The site on this target, a CR-type domain-containing protein, poses a problem of mixed chemistry. Its strands place valines beside charged glutamates, while its loops offer glycines and threonines, with little side chain to grip and polar backbone to satisfy. The binder facing this surface is a 64-residue miniprotein with three helices.

Target sequence: MAMKIEIVERSGNAVVVECGSCRGTGESRHKRFCKACNGTGHVTLMCESEEIPIVSCSSCHGTGESQELVYCRACQGVGVVPAYGKYKIRKVERVD

Starting binder sequence: QSPLMQFFANLKSSKARVRFQYRILKKLKRKNKRMMAEMFLREAKRIGDKKAENYALKVLKELN

Co-folded model of the target and the binder:
């Protein structure tokens, strides 16, 4: 079965996706805090334009990790990327 | 403002905001769920969305 891509919401060039490293829990397999999403379980992909498909990261195959306990650098731990074009990953700002 | 909270605020209805909160919060572990629900509560109050505010409050009460 191919990795499932969890898109929460999409508006314009912004796409909110579930974080692949922690599977939306905010806690990585490594422990209490997932740095890829700042503990929120989700990130926003700022795509180059509207309607660009979101696909699994080819480097980590959707896991968000390049090897055990190491975040994938290609997708910064998110596990998914726009199919083409430039993009930016925006994490939720933590409130402490 | 974080992009997630900006996205939340720009949703078209209270129903969409409640559903968005559910979808974001459902897998979060207790500490992170509390943090995010507090962020949603603050934003729902700022924009005047009473239904979204009440949903965030419900989540926070269930965590106590």
């Amino acid at each position: 079965m191919a990795m499932k891509i969890e898109i929460v919401e999409r508006s314009g060039n912004a796409v909110v996706v579930e974080c692949g490293s922690c599977r939306g829990t905010g806690e990585s397999r490594h422990k209490r805090f997932c740095k890829a999403c700042n503990g929120t379980g989700h990130v926003t992909l700022m795509c180059e334009s509207e309607e660009i498909p979101i696909v699994s990261c080819s480097s980590c195959h959707g896991t968000g990790e390049s090897q055990e306990l190491v975040y994938c650098r290609a997708c910064q731990g998110v596990g998914v990327v726009p199919a083409y074009g430039k993009y930016k990953i925006r994490k939720v700002e933590r409130v402490d | 403002q974080s992009p997630l909270m900006q996205f939340f605020a720009n949703l078209k209805s209270s129903k969409a905001r409640v559903r968005f909160q559910y979808r974001i919060l459902k897998k979060l572990k207790r500490k992170n769920k509390r943090m995010m629900a507090e962020m949603f509560l603050r934003e729902a109050k700022r924009i005047g969305d009473k239904k979204a505010e009440n949903y965030a409050l419900k989540v926070l009460k269930e965590l106590n």

Every structure here, and every effect on binding, is a computational estimate rather than a measurement. Each candidate makes two mutations in the running best, initially the starting binder. Residues belong to the binder unless marked as the target's.

Pro3 to Ile with Lys27 to Gln likely makes a far looser binder than the running best. Pro3, in helix 1, rests against target Arg90. Lys27, in the loop after helix 2, forms a salt bridge with target Glu18 and touches target Gly24 and Thr25. Neutral glutamine cannot keep that charge pair, which may contribute, but the candidate has no reliable pose in which to check.

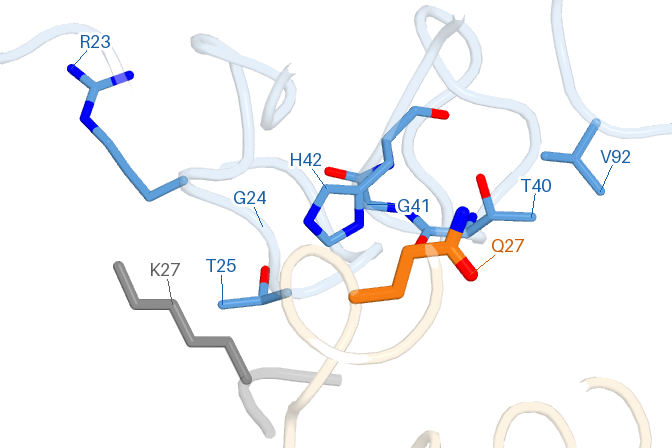
Lys27 to Gln, overlaid on the earlier pose near target Gly24, Thr25 and His42, with the old side chain gray, the new one orange and target residues blue. Only one of the repeated predictions is pictured each time, with dashes for its possible hydrogen bonds; the description keeps to bonds found in a majority of the models.

The variant with Pro3 to Arg and Leu28 to Arg shows greatly reduced predicted binding. Leu28, also in the loop, lies against target Thr25 and Thr40. The new contacts are uncertain, but one arginine would plausibly bring charge into that contact while the other approaches the like-charged target Arg90.

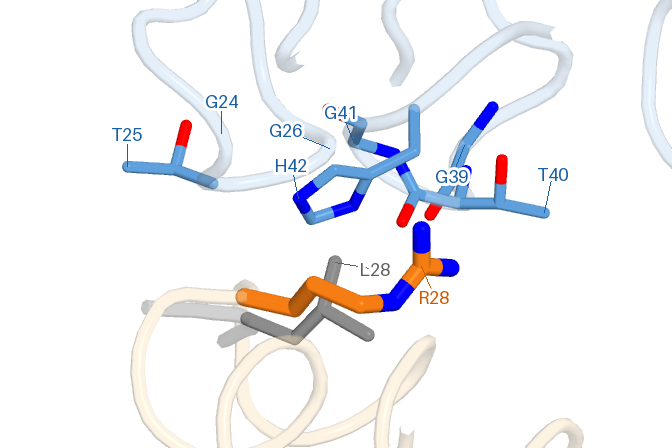
Leu28 to Arg, overlaid on the earlier pose near target Thr25 and Thr40.

Arg23 to Met with Leu28 to Asn is flagged for a large predicted affinity loss. Arg23, in helix 2, hydrogen bonds to the backbone of target Ile7 and Val8. Methionine has no side-chain donor for those bonds, and asparagine offers the target threonines less nonpolar surface than leucine. Either could explain why no dependable complex emerges.

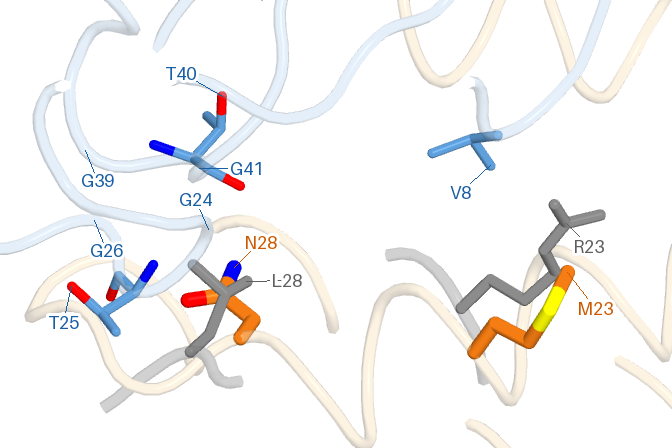
Arg23 to Met and Leu28 to Asn, overlaid on the earlier pose near target Val8, Thr25 and Thr40.

With Lys27 to Arg and Leu28 to Arg, modelled binding falls far short of the running best. Position 27 keeps a positive charge to offer target Glu18, yet the binder cannot be placed with confidence. Keeping that charge is apparently not enough when Leu28 also becomes arginine.

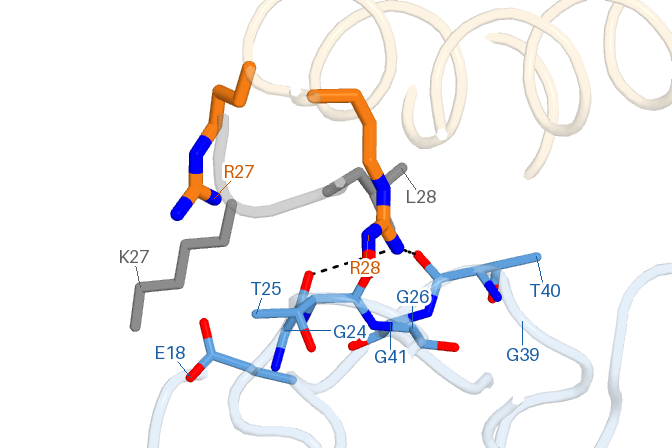
Lys27 to Arg and Leu28 to Arg near target Glu18, Thr25 and Thr40.

Binding after Arg23 to Glu and Leu28 to Phe is predicted to be much weaker. Glutamate cannot donate hydrogen bonds to the target backbone and brings negative charge toward the strand bearing target Glu9. Phenylalanine stays hydrophobic but may fit the threonines poorly. Without a trustworthy pose, both ideas remain inferences.

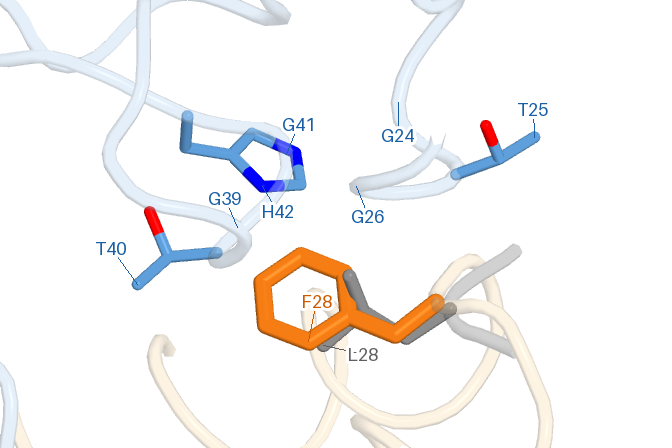
Leu28 to Phe, overlaid on the earlier pose near target Thr25, Thr40 and His42.

The next candidate carries Leu28 to Val and Lys29 to Glu, and is expected to bind far more weakly than the running best. Lys29 makes a backbone-to-backbone hydrogen bond with target Thr25 and lies alongside target Glu27. The new arrangement is unresolved, but glutamate could repel that acid, and the shorter valine may not span both target threonines.

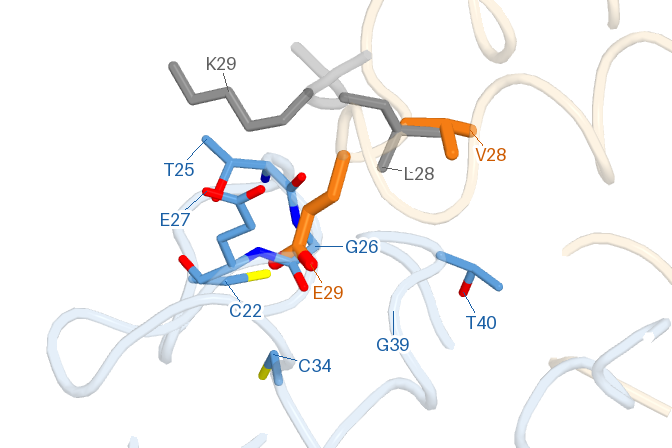
Leu28 to Val and Lys29 to Glu, overlaid on the earlier pose near target Thr25, Glu27 and Thr40.

Phe7 to Gln with Asn32 to Thr is predicted to make a far looser binder. Phe7, in helix 1, covers target Glu9, Arg10, Ser11, Ala14 and Val16, while Asn32, in helix 3, hydrogen bonds to the backbone of target Gly26 and Gly39. No clear binding mode remains. Glutamine may be too polar for the strand patch, and threonine too short to bridge the glycines.

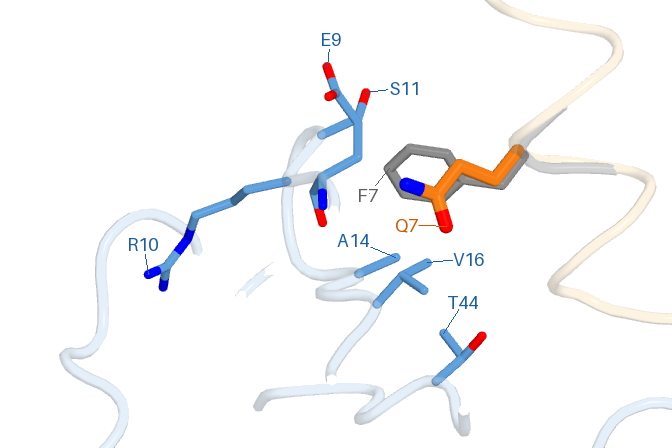
Phe7 to Gln, overlaid on the earlier pose near target Glu9, Ala14 and Val16.

The variant with Met5 to Phe and Val18 to Ile shows greatly improved predicted binding. Met5, in helix 1, has no lasting target contact, whereas Phe5 settles against target Val92. Position 18, in helix 2, has no consistent contact before or after. Elsewhere, Met39 gains contact with target Arg94, and Leu4 loses its contact with target Val16. A ring covering a hydrophobic valine is a plausible source of the gain, though Ile18 could help within the binder's fold. Both mutations carry forward in the new running best.

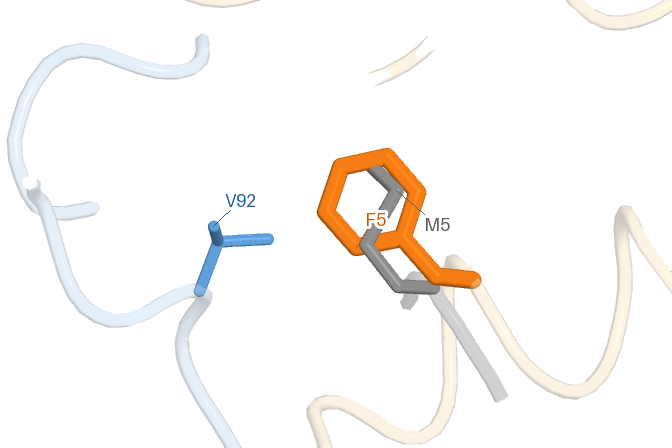
Met5 to Phe beside target Val92.

Lys27 to Ile with Met39 to Leu is flagged for a steep drop in computed affinity. Isoleucine cannot pair with target Glu18. Met39, in helix 3, lies across target Val92, Arg94 and Val95, a loop that branched leucine may follow less easily. The model gives no firm placement for either new side chain.

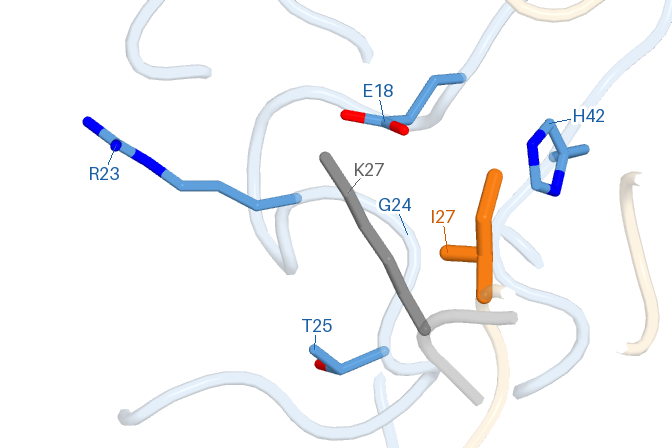
Lys27 to Ile, overlaid on the earlier pose near target Glu18, Gly24 and Thr25.

With Pro3 to Val and Asn32 to Asp, predicted binding badly underperforms the running best. In that design Pro3 touches target Thr44, Met46 and Arg90, and Asn32 bonds to target Arg94 as well as the glycines. Aspartate keeps asparagine's shape but lacks its amide donor, so it may suit backbone carbonyls poorly. The pose is too uncertain to separate this from the loss of proline.

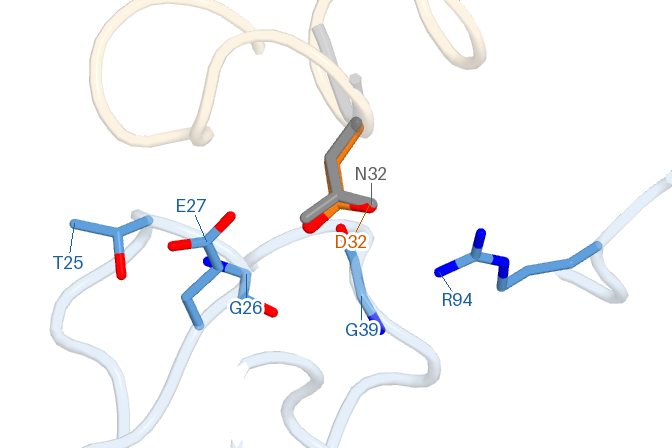
Asn32 to Asp, overlaid on the earlier pose near target Gly26, Gly39 and Arg94.

Binding after Leu28 to Tyr and Lys29 to Thr is computed to be much weaker, with no settled complex. Tyrosine may be too bulky against target Thr25 and Thr40. Threonine could in principle keep the backbone hydrogen bond, but it removes the long, positive side chain next to target Glu27.

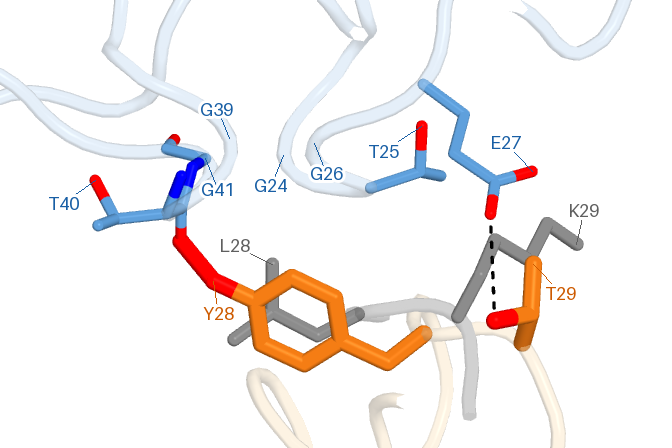
Leu28 to Tyr and Lys29 to Thr near target Thr25, Glu27 and Thr40.

A candidate with Ile24 to Val and Leu28 to Met is expected to bind far more weakly than the running best. Ile24, in helix 2, sits against target Val8 and His42, and valine trims it by one carbon. Both mutations preserve hydrophobicity, yet the binder loses its defined placement, suggesting that shape matters at one or both positions.

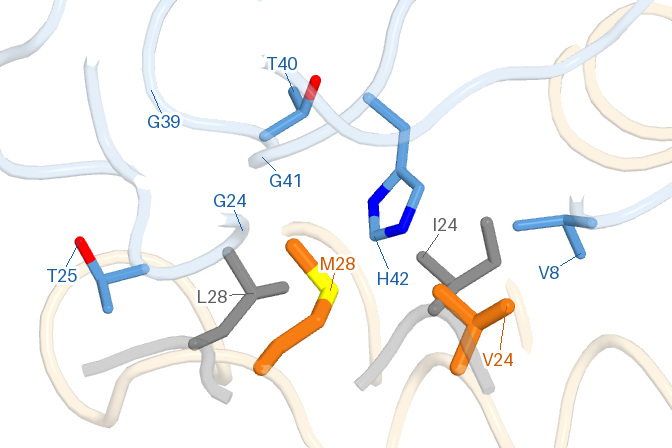
Ile24 to Val and Leu28 to Met, overlaid on the earlier pose near target Val8, Thr25, Thr40 and His42.

Pro3 to Leu with Leu11 to Lys is predicted to loosen binding greatly. Leu11, in the loop after helix 1, leans on target Glu9. Lysine might seem a natural partner for that acid, but no credible pose supports a salt bridge. Losing nonpolar contact there, or the compact ring of Pro3, may outweigh any attraction.

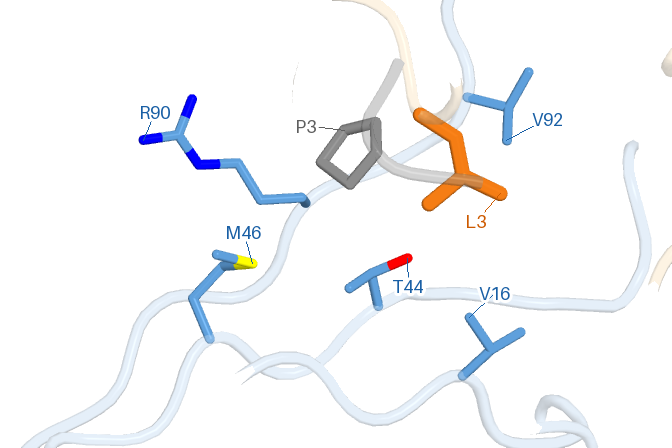
Pro3 to Leu near target Thr44, Met46 and Arg90.

The variant with Leu4 to Met and Phe5 to Met shows sharply reduced modelled binding and no dependable pose. Leu4 and Phe5 both touch target Val92. Restoring Met5 while keeping Ile18 gives a result consistent with a role for the ring, although the mutation at position 4 prevents a clean test.

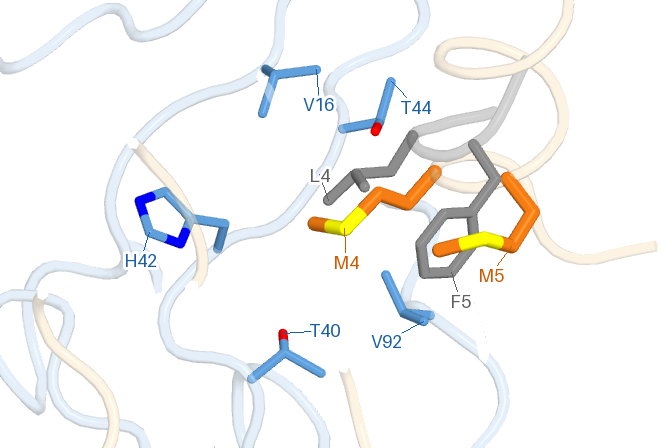
Leu4 to Met and Phe5 to Met near target Val16 and Val92.

Phe5 to Ile with Lys27 to Met is flagged for a large predicted affinity loss. Isoleucine offers target Val92 less surface than the ring does, and methionine resembles lysine's chain without the charge that pairs with target Glu18. Either may be costly, and the new contacts cannot be assigned.

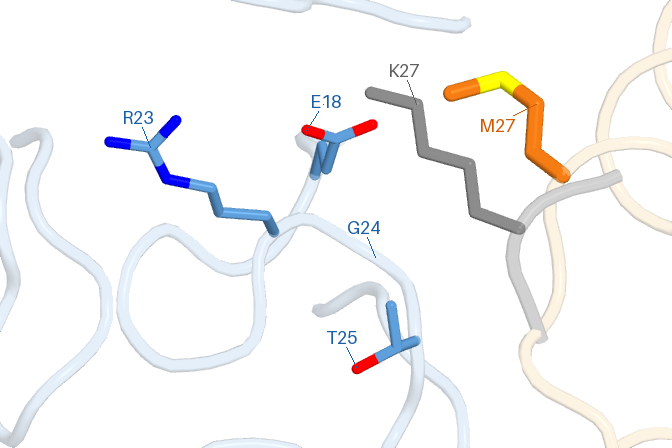
Lys27 to Met, overlaid on the earlier pose near target Glu18, Gly24 and Thr25.

With Leu11 to Tyr and Phe20 to Tyr, computed binding trails the running best by a wide margin. Phe20, in helix 2, rests on target Val8 and Glu9. An added hydroxyl might be buried there without a partner, while a ring at position 11 might crowd target Glu9. The modelled complex is too doubtful to confirm either.

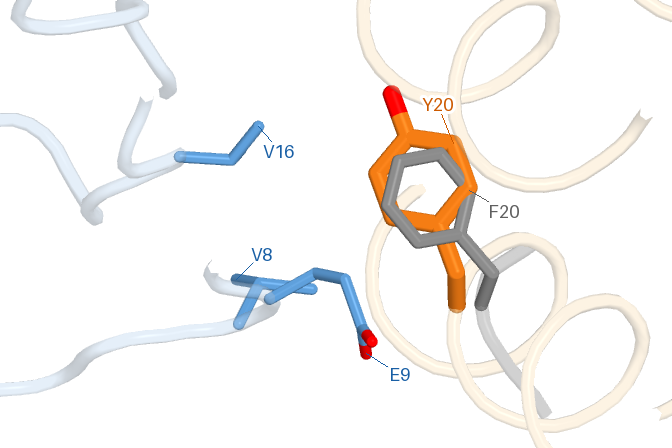
Phe20 to Tyr, overlaid on the earlier pose near target Val8, Glu9 and Val16.

Binding after Ile24 to Val and Leu28 to Val is predicted to be much weaker, and the binder has no clear placement. Both side chains shrink, which could leave gaps against target Val8 and His42 at position 24 and against target Thr25 and Thr40 at position 28.

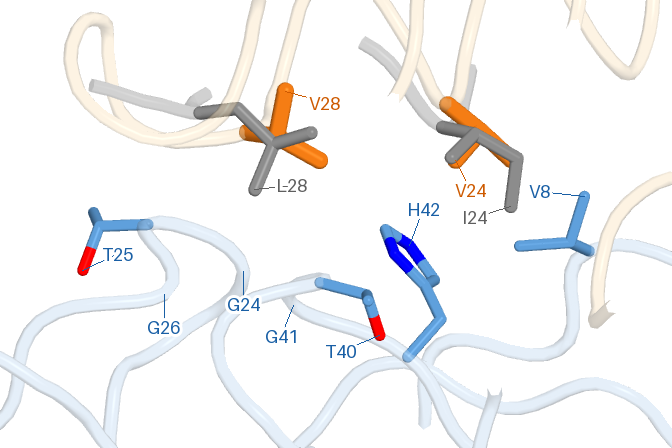
Ile24 to Val and Leu28 to Val, overlaid on the earlier pose near target Val8, Thr25, Thr40 and His42.

A candidate with Phe7 to Met and Leu11 to Met is expected to bind more strongly than the running best. Met7 keeps the contacts with target Glu9, Ser11, Ala14 and Val16 but drops target Arg10. Met11 still touches target Glu9, and Ser2 loses contact with target Val92. These contacts do not explain the gain. Methionine may adapt well to the strands while staying nonpolar, unlike the glutamine tried at position 7. Both mutations carry forward.

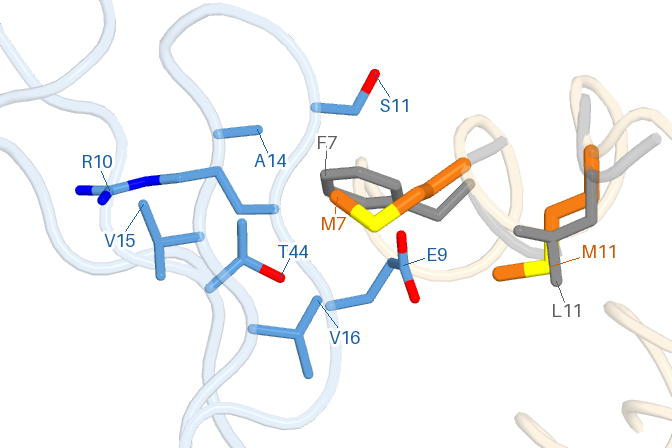
Phe7 to Met and Leu11 to Met near target Glu9, Ser11, Ala14 and Val16.

Asn32 to His with Met36 to Asn is predicted to make a far looser binder, with no reliable pose. Histidine may not reproduce asparagine's hydrogen-bond geometry at target Gly26 and Gly39. Met36, in helix 3, lies against target Thr40, a contact that a short, polar asparagine would probably weaken.

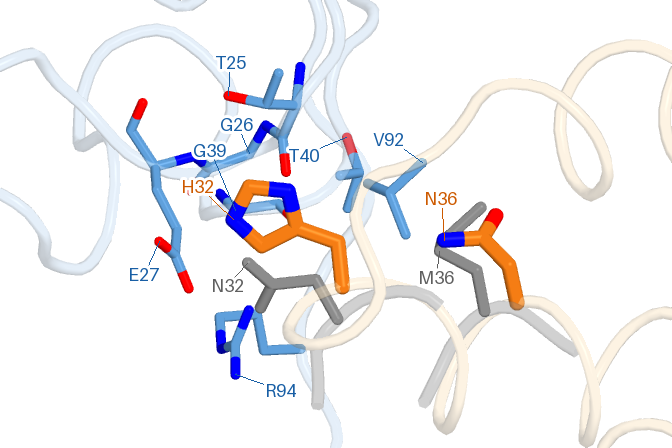
Asn32 to His and Met36 to Asn, overlaid on the earlier pose near target Gly26, Gly39 and Thr40.

The best design overall carries Met5 to Phe, Phe7 to Met, Leu11 to Met and Val18 to Ile. It is predicted to bind far better than the start, through a confidently modelled interface that also includes a salt bridge from Arg19 to target Glu9 and contact between Met35 and target Arg94.

Final binder sequence: QSPLFQMFANMKSSKARIRFQYRILKKLKRKNKRMMAEMFLREAKRIGDKKAENYALKVLKELN

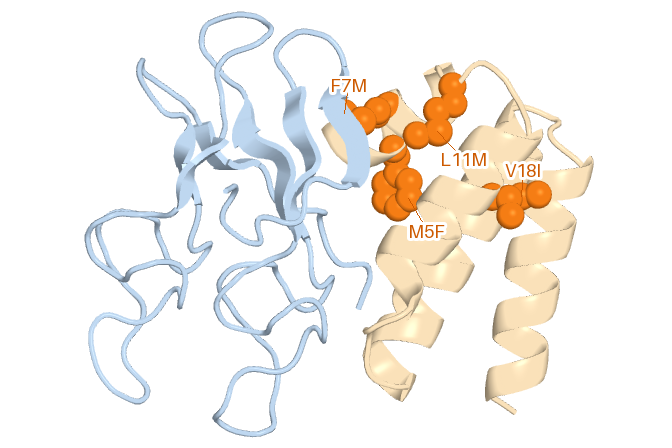
The whole final complex, with the target pale blue, the binder pale orange and the side chains that differ from the start as orange spheres.

The predictions favor nonpolar cover over the target's strands and its Val92. That means Pro3 against target Thr44, Met46 and Arg90, Leu4 and an aromatic Phe5 on target Val92, and flexible methionines at positions 7 and 11 beside target Glu9. Phe20 and Ile24 cover target Val8, while Met36 meets target Thr40 and Met39 meets target Val92 and Arg94.

They also favor specific polar partners: Arg23 for the backbone of target Ile7 and Val8, Lys27 for target Glu18, Lys29 beside target Thr25 and Glu27, and the Asn32 amide for target Gly26 and Gly39. Among these, Leu28 supplies a nonpolar fit against the target threonines. Because mutations always come in pairs, no single position is proven essential. Still, the predictions argue against removing these charges and hydrogen-bond donors, replacing Pro3, making the nonpolar contacts more polar, or reshaping Ile24 and Leu28, even with other hydrophobic residues.